Side-chain swaps in a minibinder against an Actinoplanes RICIN domain-containing protein

The target was a RICIN domain-containing protein from Actinoplanes.

Target sequence: MQSGKVLDATNCGTANGTTVQQWQSLGNTCQQWRFTSVGANKWTITNVNAGKVLDAVNCGLALGTAVNLWQSLGNTCQQWAVIPAGNGRYELVVENSGMVLDDQDCGTANGTPARLWMWLNNTCQLWSIAS

Starting binder sequence: MSLDAEFEQLLRESGLFDPAEIDIRMALYRALSDAEKREAIALLRAGDYERFKGYPFRNVKLKPYR

Predicted complex (target, then binder):
């Protein structure tokens, strides 16, 4: 594991619309997530600090749709399929569009945005689950 | 038998989860603290699958694969 980075709520924001990015691990709840099944392989993914869920901005269908934190609304734009890709790695597929959580432009820097993109079969769209 | 091995066995024995969902649930379970593992496995041991399906797998980090 090269980067040591994790999915992070920007500036530990708690408001609806807080963006999500990669950031170096800081050991805080802003970088911790709670997975709760809503049936079959559909999950809500809640930021522990904010108590808000990972959300496709405005239920967007376009490539590059941003991902943010939003209050739970119970819709498919906040539900994710978690698909094994082998070797402990997963695609995170948002149910409304079938797009995947993508580390923008395969960036490695702190602050690289998380967004939705089409599946490209590359490592920038794969995530491991850790404690 | 370890808690992790028992958890996997109980998932398989329940007949409710396909292999991909077992894979995910094992990854999430392994990330739990010992206290949380005992909490989650107690639901499976009791056959309380409705509560188990809603069990929150807390405090998980999502790491880019690189």
């Amino acid at each position: 594991m090269q980067s040591g980075k994790v999915l992070d709520a920007t500036n530990c924001g708690t408001a609806n619309g807080t963006t999500v990015q990669q950031w170096q691990s800081l050991g805080n709840t802003c970088q911790q997530w709670r997975f709760t099944s809503v049936g079959a392989n559909k999950w809500t993914i809640t930021n522990v600090n904010a108590g808000k869920v990972l959300d496709a901005v405005n239920c967007g269908l376009a490539l590059g749709t941003a991902v943010n934190l939003w209050q739970s609304l119970g819709n498919t734009c906040q539900q994710w399929a978690v698909i094994p890709a082998g070797n402990g790695r997963y695609e995170l597929v948002v149910e409304n569009s079938g797009m995947v959580l993508d580390d923008q432009d395969c960036g490695t820097a702190n602050g690289t945005p998380a967004r939705l993109w089409m599946w490209l079969n590359n490592t920038c769209q794969l995530w491991s689950i850790a404690s | 038998m370890s808690l992790d091995a028992e958890f996997e066995q109980l998932l398989r024995e329940s007949g409710l989860f396909d292999p991909a969902e077992i894979d995910i649930r094992m990854a999430l379970y392994r990330a739990l603290s010992d206290a949380e593992k005992r909490e989650a496995i107690a639901l499976l041991r009791a056959g309380d699958y409705e509560r188990f399906k809603g069990y929150p797998f807390r405090n998980v980090k999502l790491k880019p694969y690189r």

Nothing was measured at the bench, so every structure and every effect on binding described here is a computed prediction.

The first candidate combined Phe57Tyr with Tyr65Ser, and its predicted binding was stronger than that of the starting design. Both positions lay in loops flanking the binder's C-terminal strand. Tyr57, like the phenylalanine, rested against target Trp43 and made a backbone hydrogen bond to target Phe35. Ser65 gave up contact with target Thr123 but added a side-chain hydrogen bond to the backbone of target Leu126. A short hydroxyl side chain may suit that exposed backbone, although the swaps were not separated here. This candidate became the baseline, the design on which further swaps were made and judged.

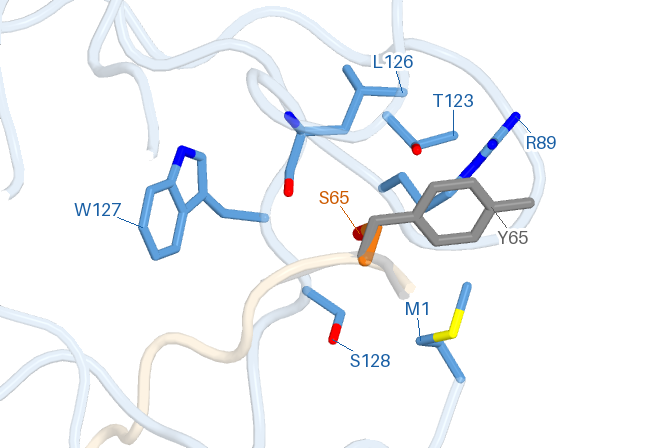
Tyr65Ser near target Arg89, Thr123 and Leu126, with the old side chain in gray, the new one in orange and target residues in blue. Dashes in these pictures mark polar contacts in a single prediction; a bond that most other predictions lack is treated as absent in the text.

Lys61Tyr with Ser65Arg was predicted to impair binding, and the baseline stood. In the strand, Tyr61 hydrogen-bonded to target Gln32 but no longer packed against target Ala130. Arg65 reached target Trp127 and Ser128 at the cost of the serine's side-chain bond to target Leu126. The added surface contact may have been poor compensation for what it replaced.

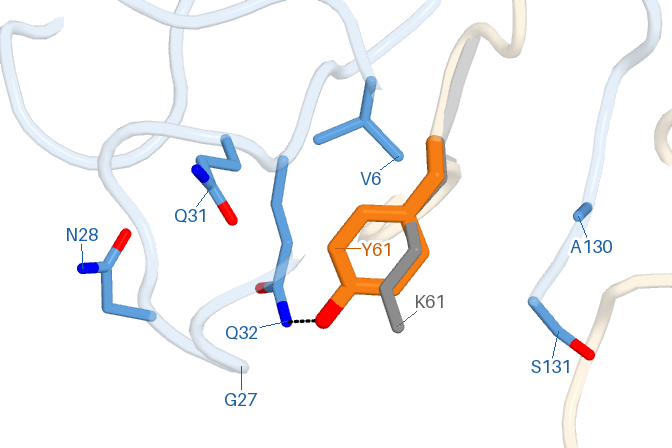
Lys61Tyr among target Val6, Gln31, Gln32, Ala130 and Ser131.

Asp23Trp, in the binder's second helix, was predicted to be harmful and was dropped. The aspartate had lain against target Pro84 and Tyr90, hydrogen-bonding to the latter. Tryptophan kept the proline contact but held the tyrosine only through its backbone. Binder Ile24 and Leu28 also lost touch with target Tyr90 and Ile129, respectively, suggesting that the bulky ring disturbed the seating of the helix.

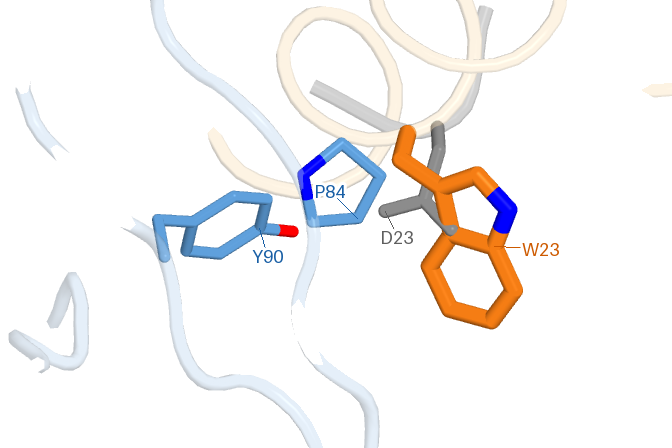
Asp23Trp beside target Pro84 and Tyr90.

Together, Ile24Val and Pro64Ala were predicted to improve binding. The smaller valine still met the hydrophobic patch formed by target Trp43, Val82, Pro84 and Tyr90. In the strand, Ala64 exchanged the proline's packing against target Lys5 and Trp127 for a backbone hydrogen bond to that lysine. Proline has no amide hydrogen to donate, so its removal plausibly extended the strand pairing, though neither swap was tested alone. Both entered the baseline.

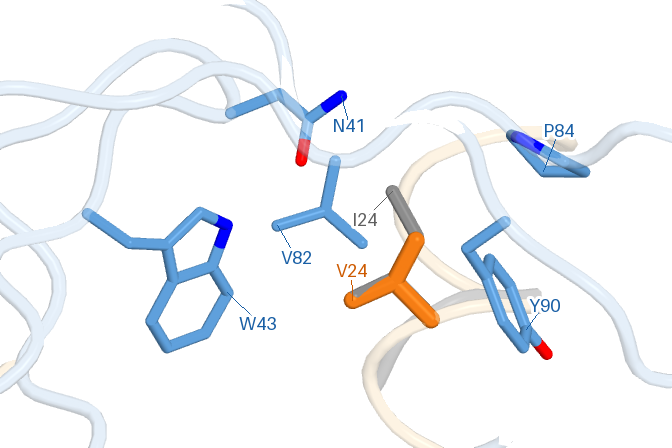
Ile24Val with target Trp43, Val82, Pro84 and Tyr90.

The reversal Tyr57Phe, paired with Lys63Gln, was predicted to be harmless but brought no gain, and it was not adopted. Either ring at position 57 lay against target Trp43. Gln63 shifted its packing from target Ala130 to Val6 while keeping the backbone bond to target Ser128. The tyrosine hydroxyl and the lysine charge both appeared dispensable, unless their effects cancelled.

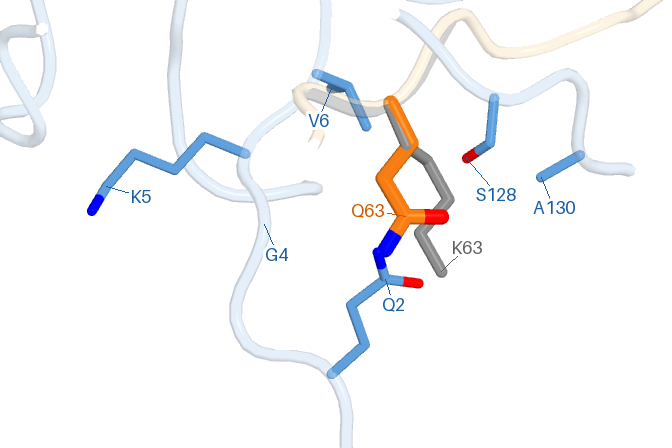
Lys63Gln near target Val6, Ser128 and Ala130.

With Leu28Pro and Ser65Arg, predicted binding was far weaker, and the pair was discarded. Leu28 had projected from the second helix onto target Phe35, Trp43 and Ile129, while Ser65 had bonded to the target backbone. The candidate could not be placed reliably on the target, so its new contacts were unknown. A proline would be expected both to disrupt the helix and to forfeit much of the leucine's packing.

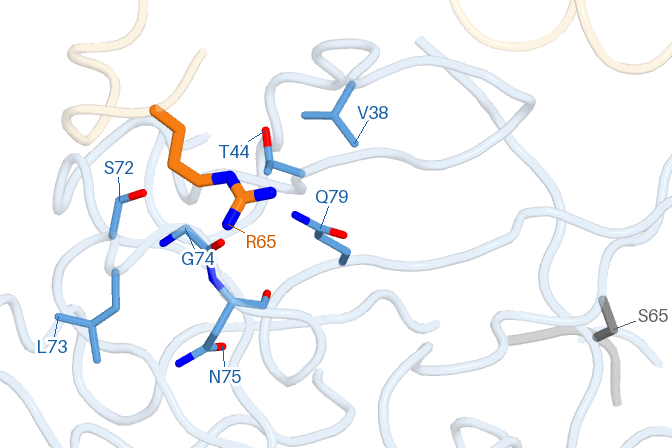
Ser65Arg, with the variant laid onto the earlier design's pose and target Val38, Thr44, Leu73 and Asn75 among the residues drawn.

Met26Val alone was predicted to boost binding and was carried into the baseline. Neither side chain at this second-helix position made lasting contact with the target. Elsewhere, binder Ser65 lost a hydrogen bond to the backbone of target Trp127, and binder Arg66 lost its backbone bonds to target Gln2 and Ser3. The contacts did not explain the gain.

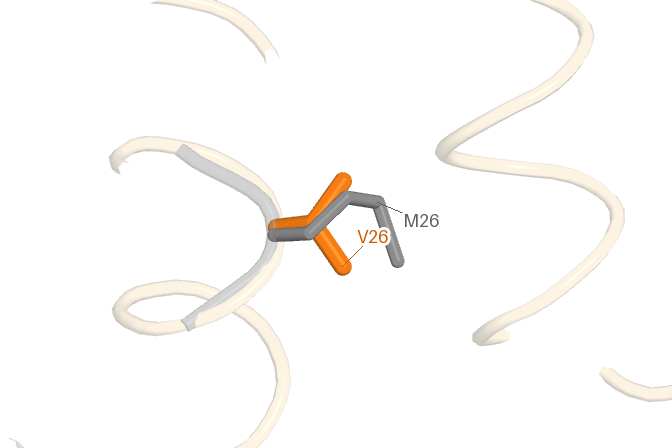
Met26Val, with no target residue near enough to be drawn.

Leu28Glu with Ser65Asn was predicted to diminish binding sharply, leaving the baseline unchanged. No trustworthy arrangement of the complex emerged. A likely cause was the placement of a carboxylate where leucine had met target Phe35, Trp43 and Ile129, since burying a charge against nonpolar residues is costly. Replacing the serine that bonded to target Leu126 may also have contributed.

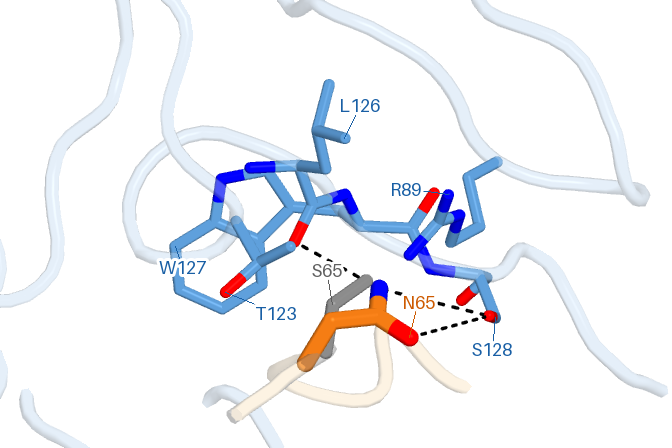
Ser65Asn near target Arg89, Leu126 and Trp127.

The pairing of Ala27Gln and Asn59Leu was predicted to be very harmful and was set aside. On the helix, Gln27 touched target Tyr90 and Ile129 just as alanine had. In the loop leading into the strand, Leu59 stayed against target Gln32 but lacked the asparagine's backbone hydrogen bond to target Trp33. Binder Glu21 also let go of target Asn41. Crowding at the helix or a changed loop shape could have been responsible.

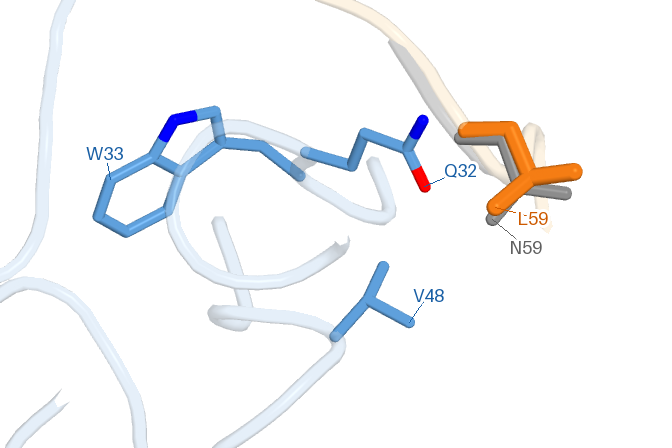
Asn59Leu beside target Gln32, Trp33 and Val48.

Predicted binding was also much weaker with Glu21Gln and Arg25Tyr, neither of which was kept. Glu21 had hydrogen-bonded to the backbone of target Asn41, whereas glutamine only grazed that loop. Tyr25 preserved the arginine's contact with target Trp43 but not its hydrogen bond to target Ser37. These polar links probably helped to fix the helix beside the hydrophobic patch.

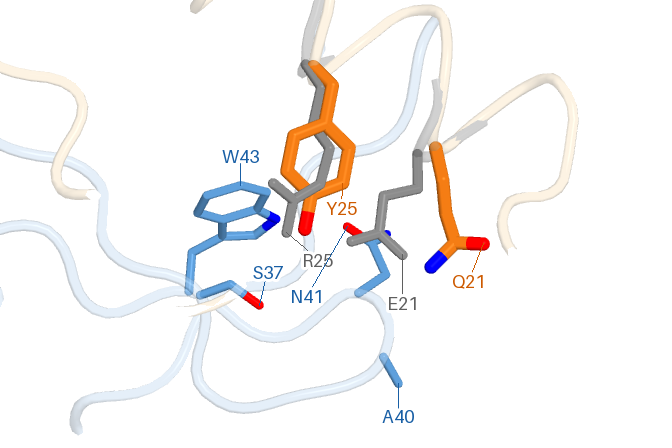
Glu21Gln and Arg25Tyr with target Ser37, Ala40, Asn41 and Trp43.

The single swap Asn59Asp was predicted to impair binding severely and was rejected. Aspartate gained a salt bridge to target Arg34 and contact with target Val48, but the backbone bond to target Trp33 disappeared. On the helix, binder Val24 lost target Pro84, and binder Ala27 lost target Tyr90 and Ile129. The new charge pair may have drawn the loop out of position, a reminder that an attractive local contact can come at the expense of the wider fit.

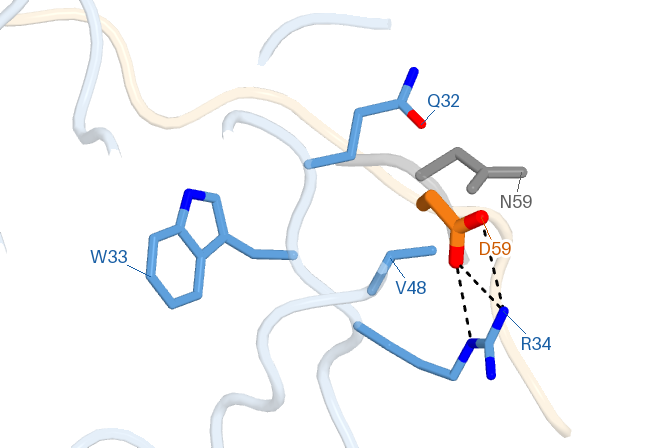
Asn59Asp among target Gln32, Trp33, Arg34 and Val48.

Glu21Tyr with Asn59Phe gave far weaker predicted binding, so the baseline held. Tyr21 lay against target Ala40 and Asn41 without the glutamate's hydrogen bond. Phe59 touched target Gln32 and Val48 but did not bond to target Trp33. Although binder Arg25 found new bonds to the target backbone, binder Asp23 lost its bond to target Tyr90. Aromatic packing seemed a poor substitute for the original polar contacts.

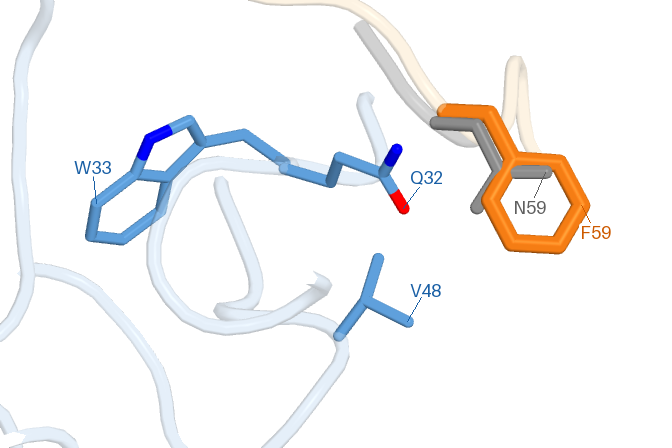
Asn59Phe near target Gln32, Trp33 and Val48.

Lys63Leu left predicted binding about the same and was not retained. Leucine added contact with target Val6, while keeping both the packing against target Ala130 and the backbone bond to target Ser128. That bond had now survived with lysine, glutamine and leucine, which suggested that this strand position worked mainly through its main chain.

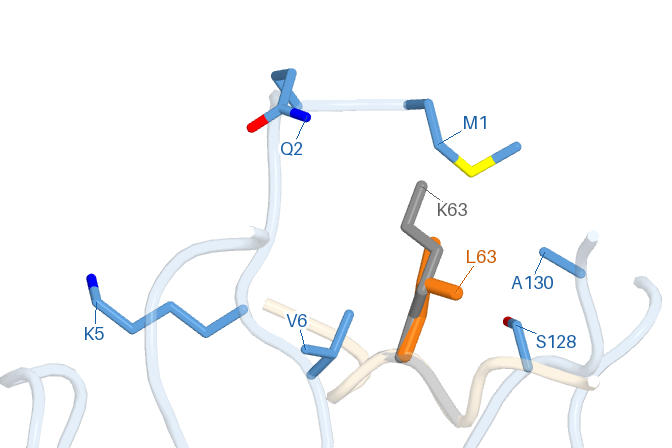
Lys63Leu beside target Val6, Ser128 and Ala130.

Ala20Leu and Arg66Gln were together predicted to be neutral, and the baseline remained in place. On the helix, leucine met only target Pro84, as alanine had. At the binder's C-terminus, arginine had merely brushed the target, whereas glutamine hydrogen-bonded to target Asp103 and the backbone of target Gly107. Bonds made by a mobile chain end may add little because water competes for them.

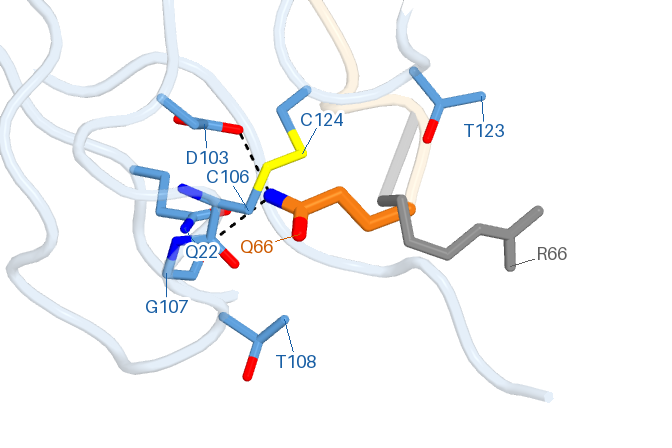
Arg66Gln near target Asp103, Gly107, Thr108 and Thr123.

Combining Ala31Gln with Lys61Tyr was predicted to diminish binding, and neither swap went forward. On the helix, Gln31 added hydrogen bonds to target Ser131, which alanine had simply touched. Tyr61 traded the lysine's hydrogen bond to target Ser25 for a bond to target Gln32. Nearby, binder Asn59 lost its backbone bond to target Trp33, perhaps because the ring crowded that region.

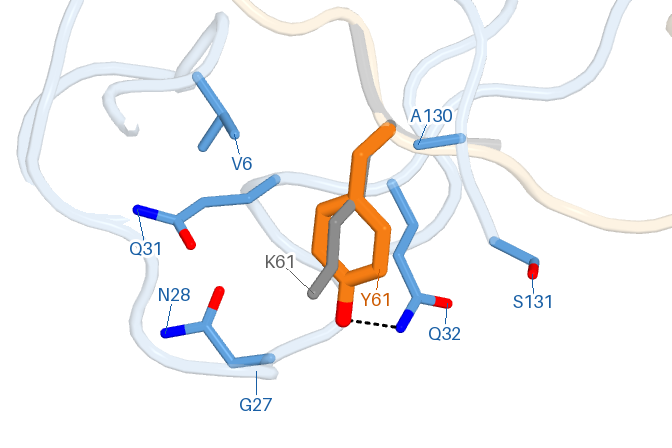
Lys61Tyr with target Val6, Gly27, Gln31, Gln32 and Ser131.

Asn59Gln with Lys61His was predicted to be strongly harmful and was abandoned. The original residues had hydrogen-bonded to target Trp33, Ser25 and Ala130, but the placement of this candidate was too uncertain for its contacts to be read. The result was consistent with a narrow preference for asparagine at position 59, although the histidine may have shared the blame.

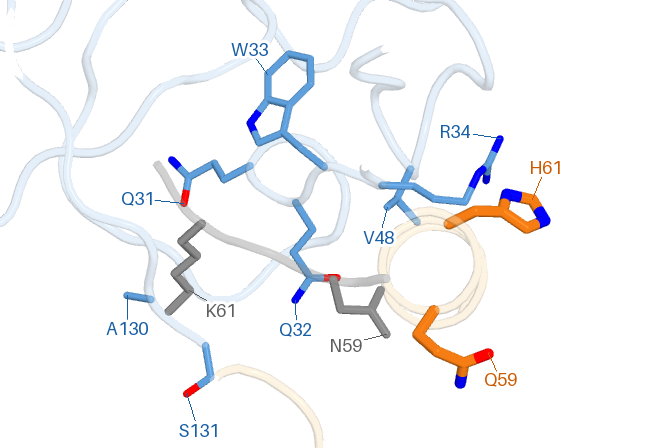
Asn59Gln and Lys61His, with the variant laid onto the earlier design's pose, near target Gln32, Trp33, Ala130 and Ser131.

On its own, Ala31Gln gave weaker predicted binding and was left out. Glutamine again hydrogen-bonded to target Ser131 and also spread onto target Ile129 and Ala130, while binder Lys61 lost its packing against that alanine. The longer side chain may have competed with the strand for space, but the contacts offered no firm explanation.

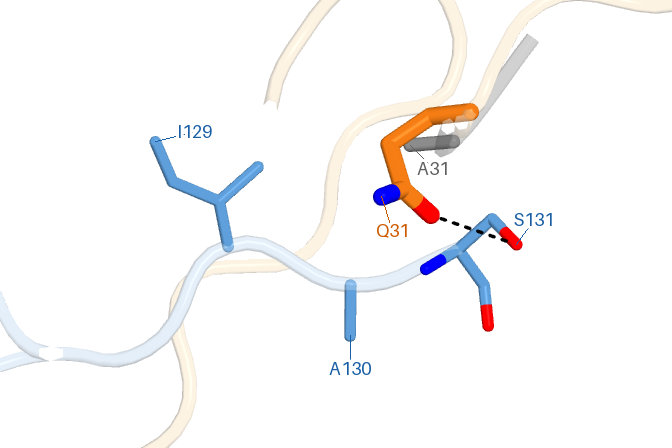
Ala31Gln beside target Ile129, Ala130 and Ser131.

The best design overall was the baseline established by Met26Val, which also carried Ile24Val, Phe57Tyr, Pro64Ala and Tyr65Ser. Its predicted binding was far stronger than that of the starting design, and its interface was modelled with confidence.

Final binder sequence: MSLDAEFEQLLRESGLFDPAEIDVRVALYRALSDAEKREAIALLRAGDYERFKGYPYRNVKLKASR

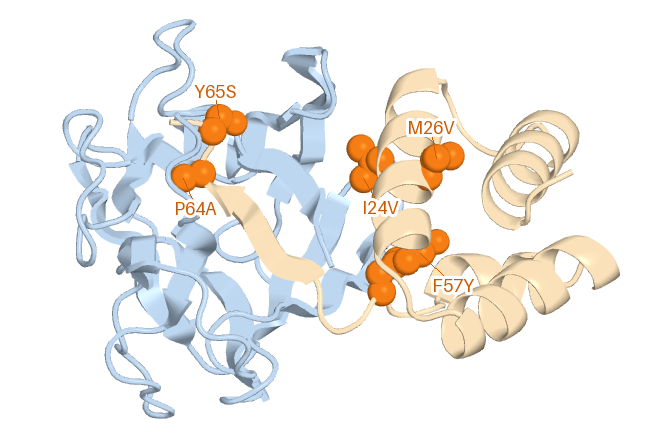
The whole final complex, with the target in pale blue, the binder in pale orange and the side chains that differ from the start as orange spheres.

Against this target, the predictions favored a helix seated on a hydrophobic patch, together with a strand paired to the target backbone. On the helix, they favored aliphatic side chains at binder positions 24 and 28, with valine facing target Trp43, Val82, Pro84 and Tyr90, and leucine facing target Phe35, Trp43 and Ile129. Around these, binder Glu21, Asp23 and Arg25 supplied hydrogen bonds, and designs with alanine at positions 27 and 31 fared better than those with glutamine. Valine was preferred to methionine at position 26, despite making no steady contact.

Along binder residues 57 to 65, the predictions favored preserving backbone hydrogen bonds. The preferred pattern was an aromatic ring at 57, asparagine at 59, lysine at 61, a free backbone amide at 64 and a small hydroxyl side chain at 65, though only the asparagine was supported by a single swap. Binder Val60 and Leu62 provided hydrophobic packing but were never varied, while positions 20, 63 and 66 tolerated the changes tried. The predictions argued against proline or a negative charge at 28, a bulky ring at 23, replacement of Asn59, and new side-chain contacts gained at the expense of the backbone bond to target Trp33.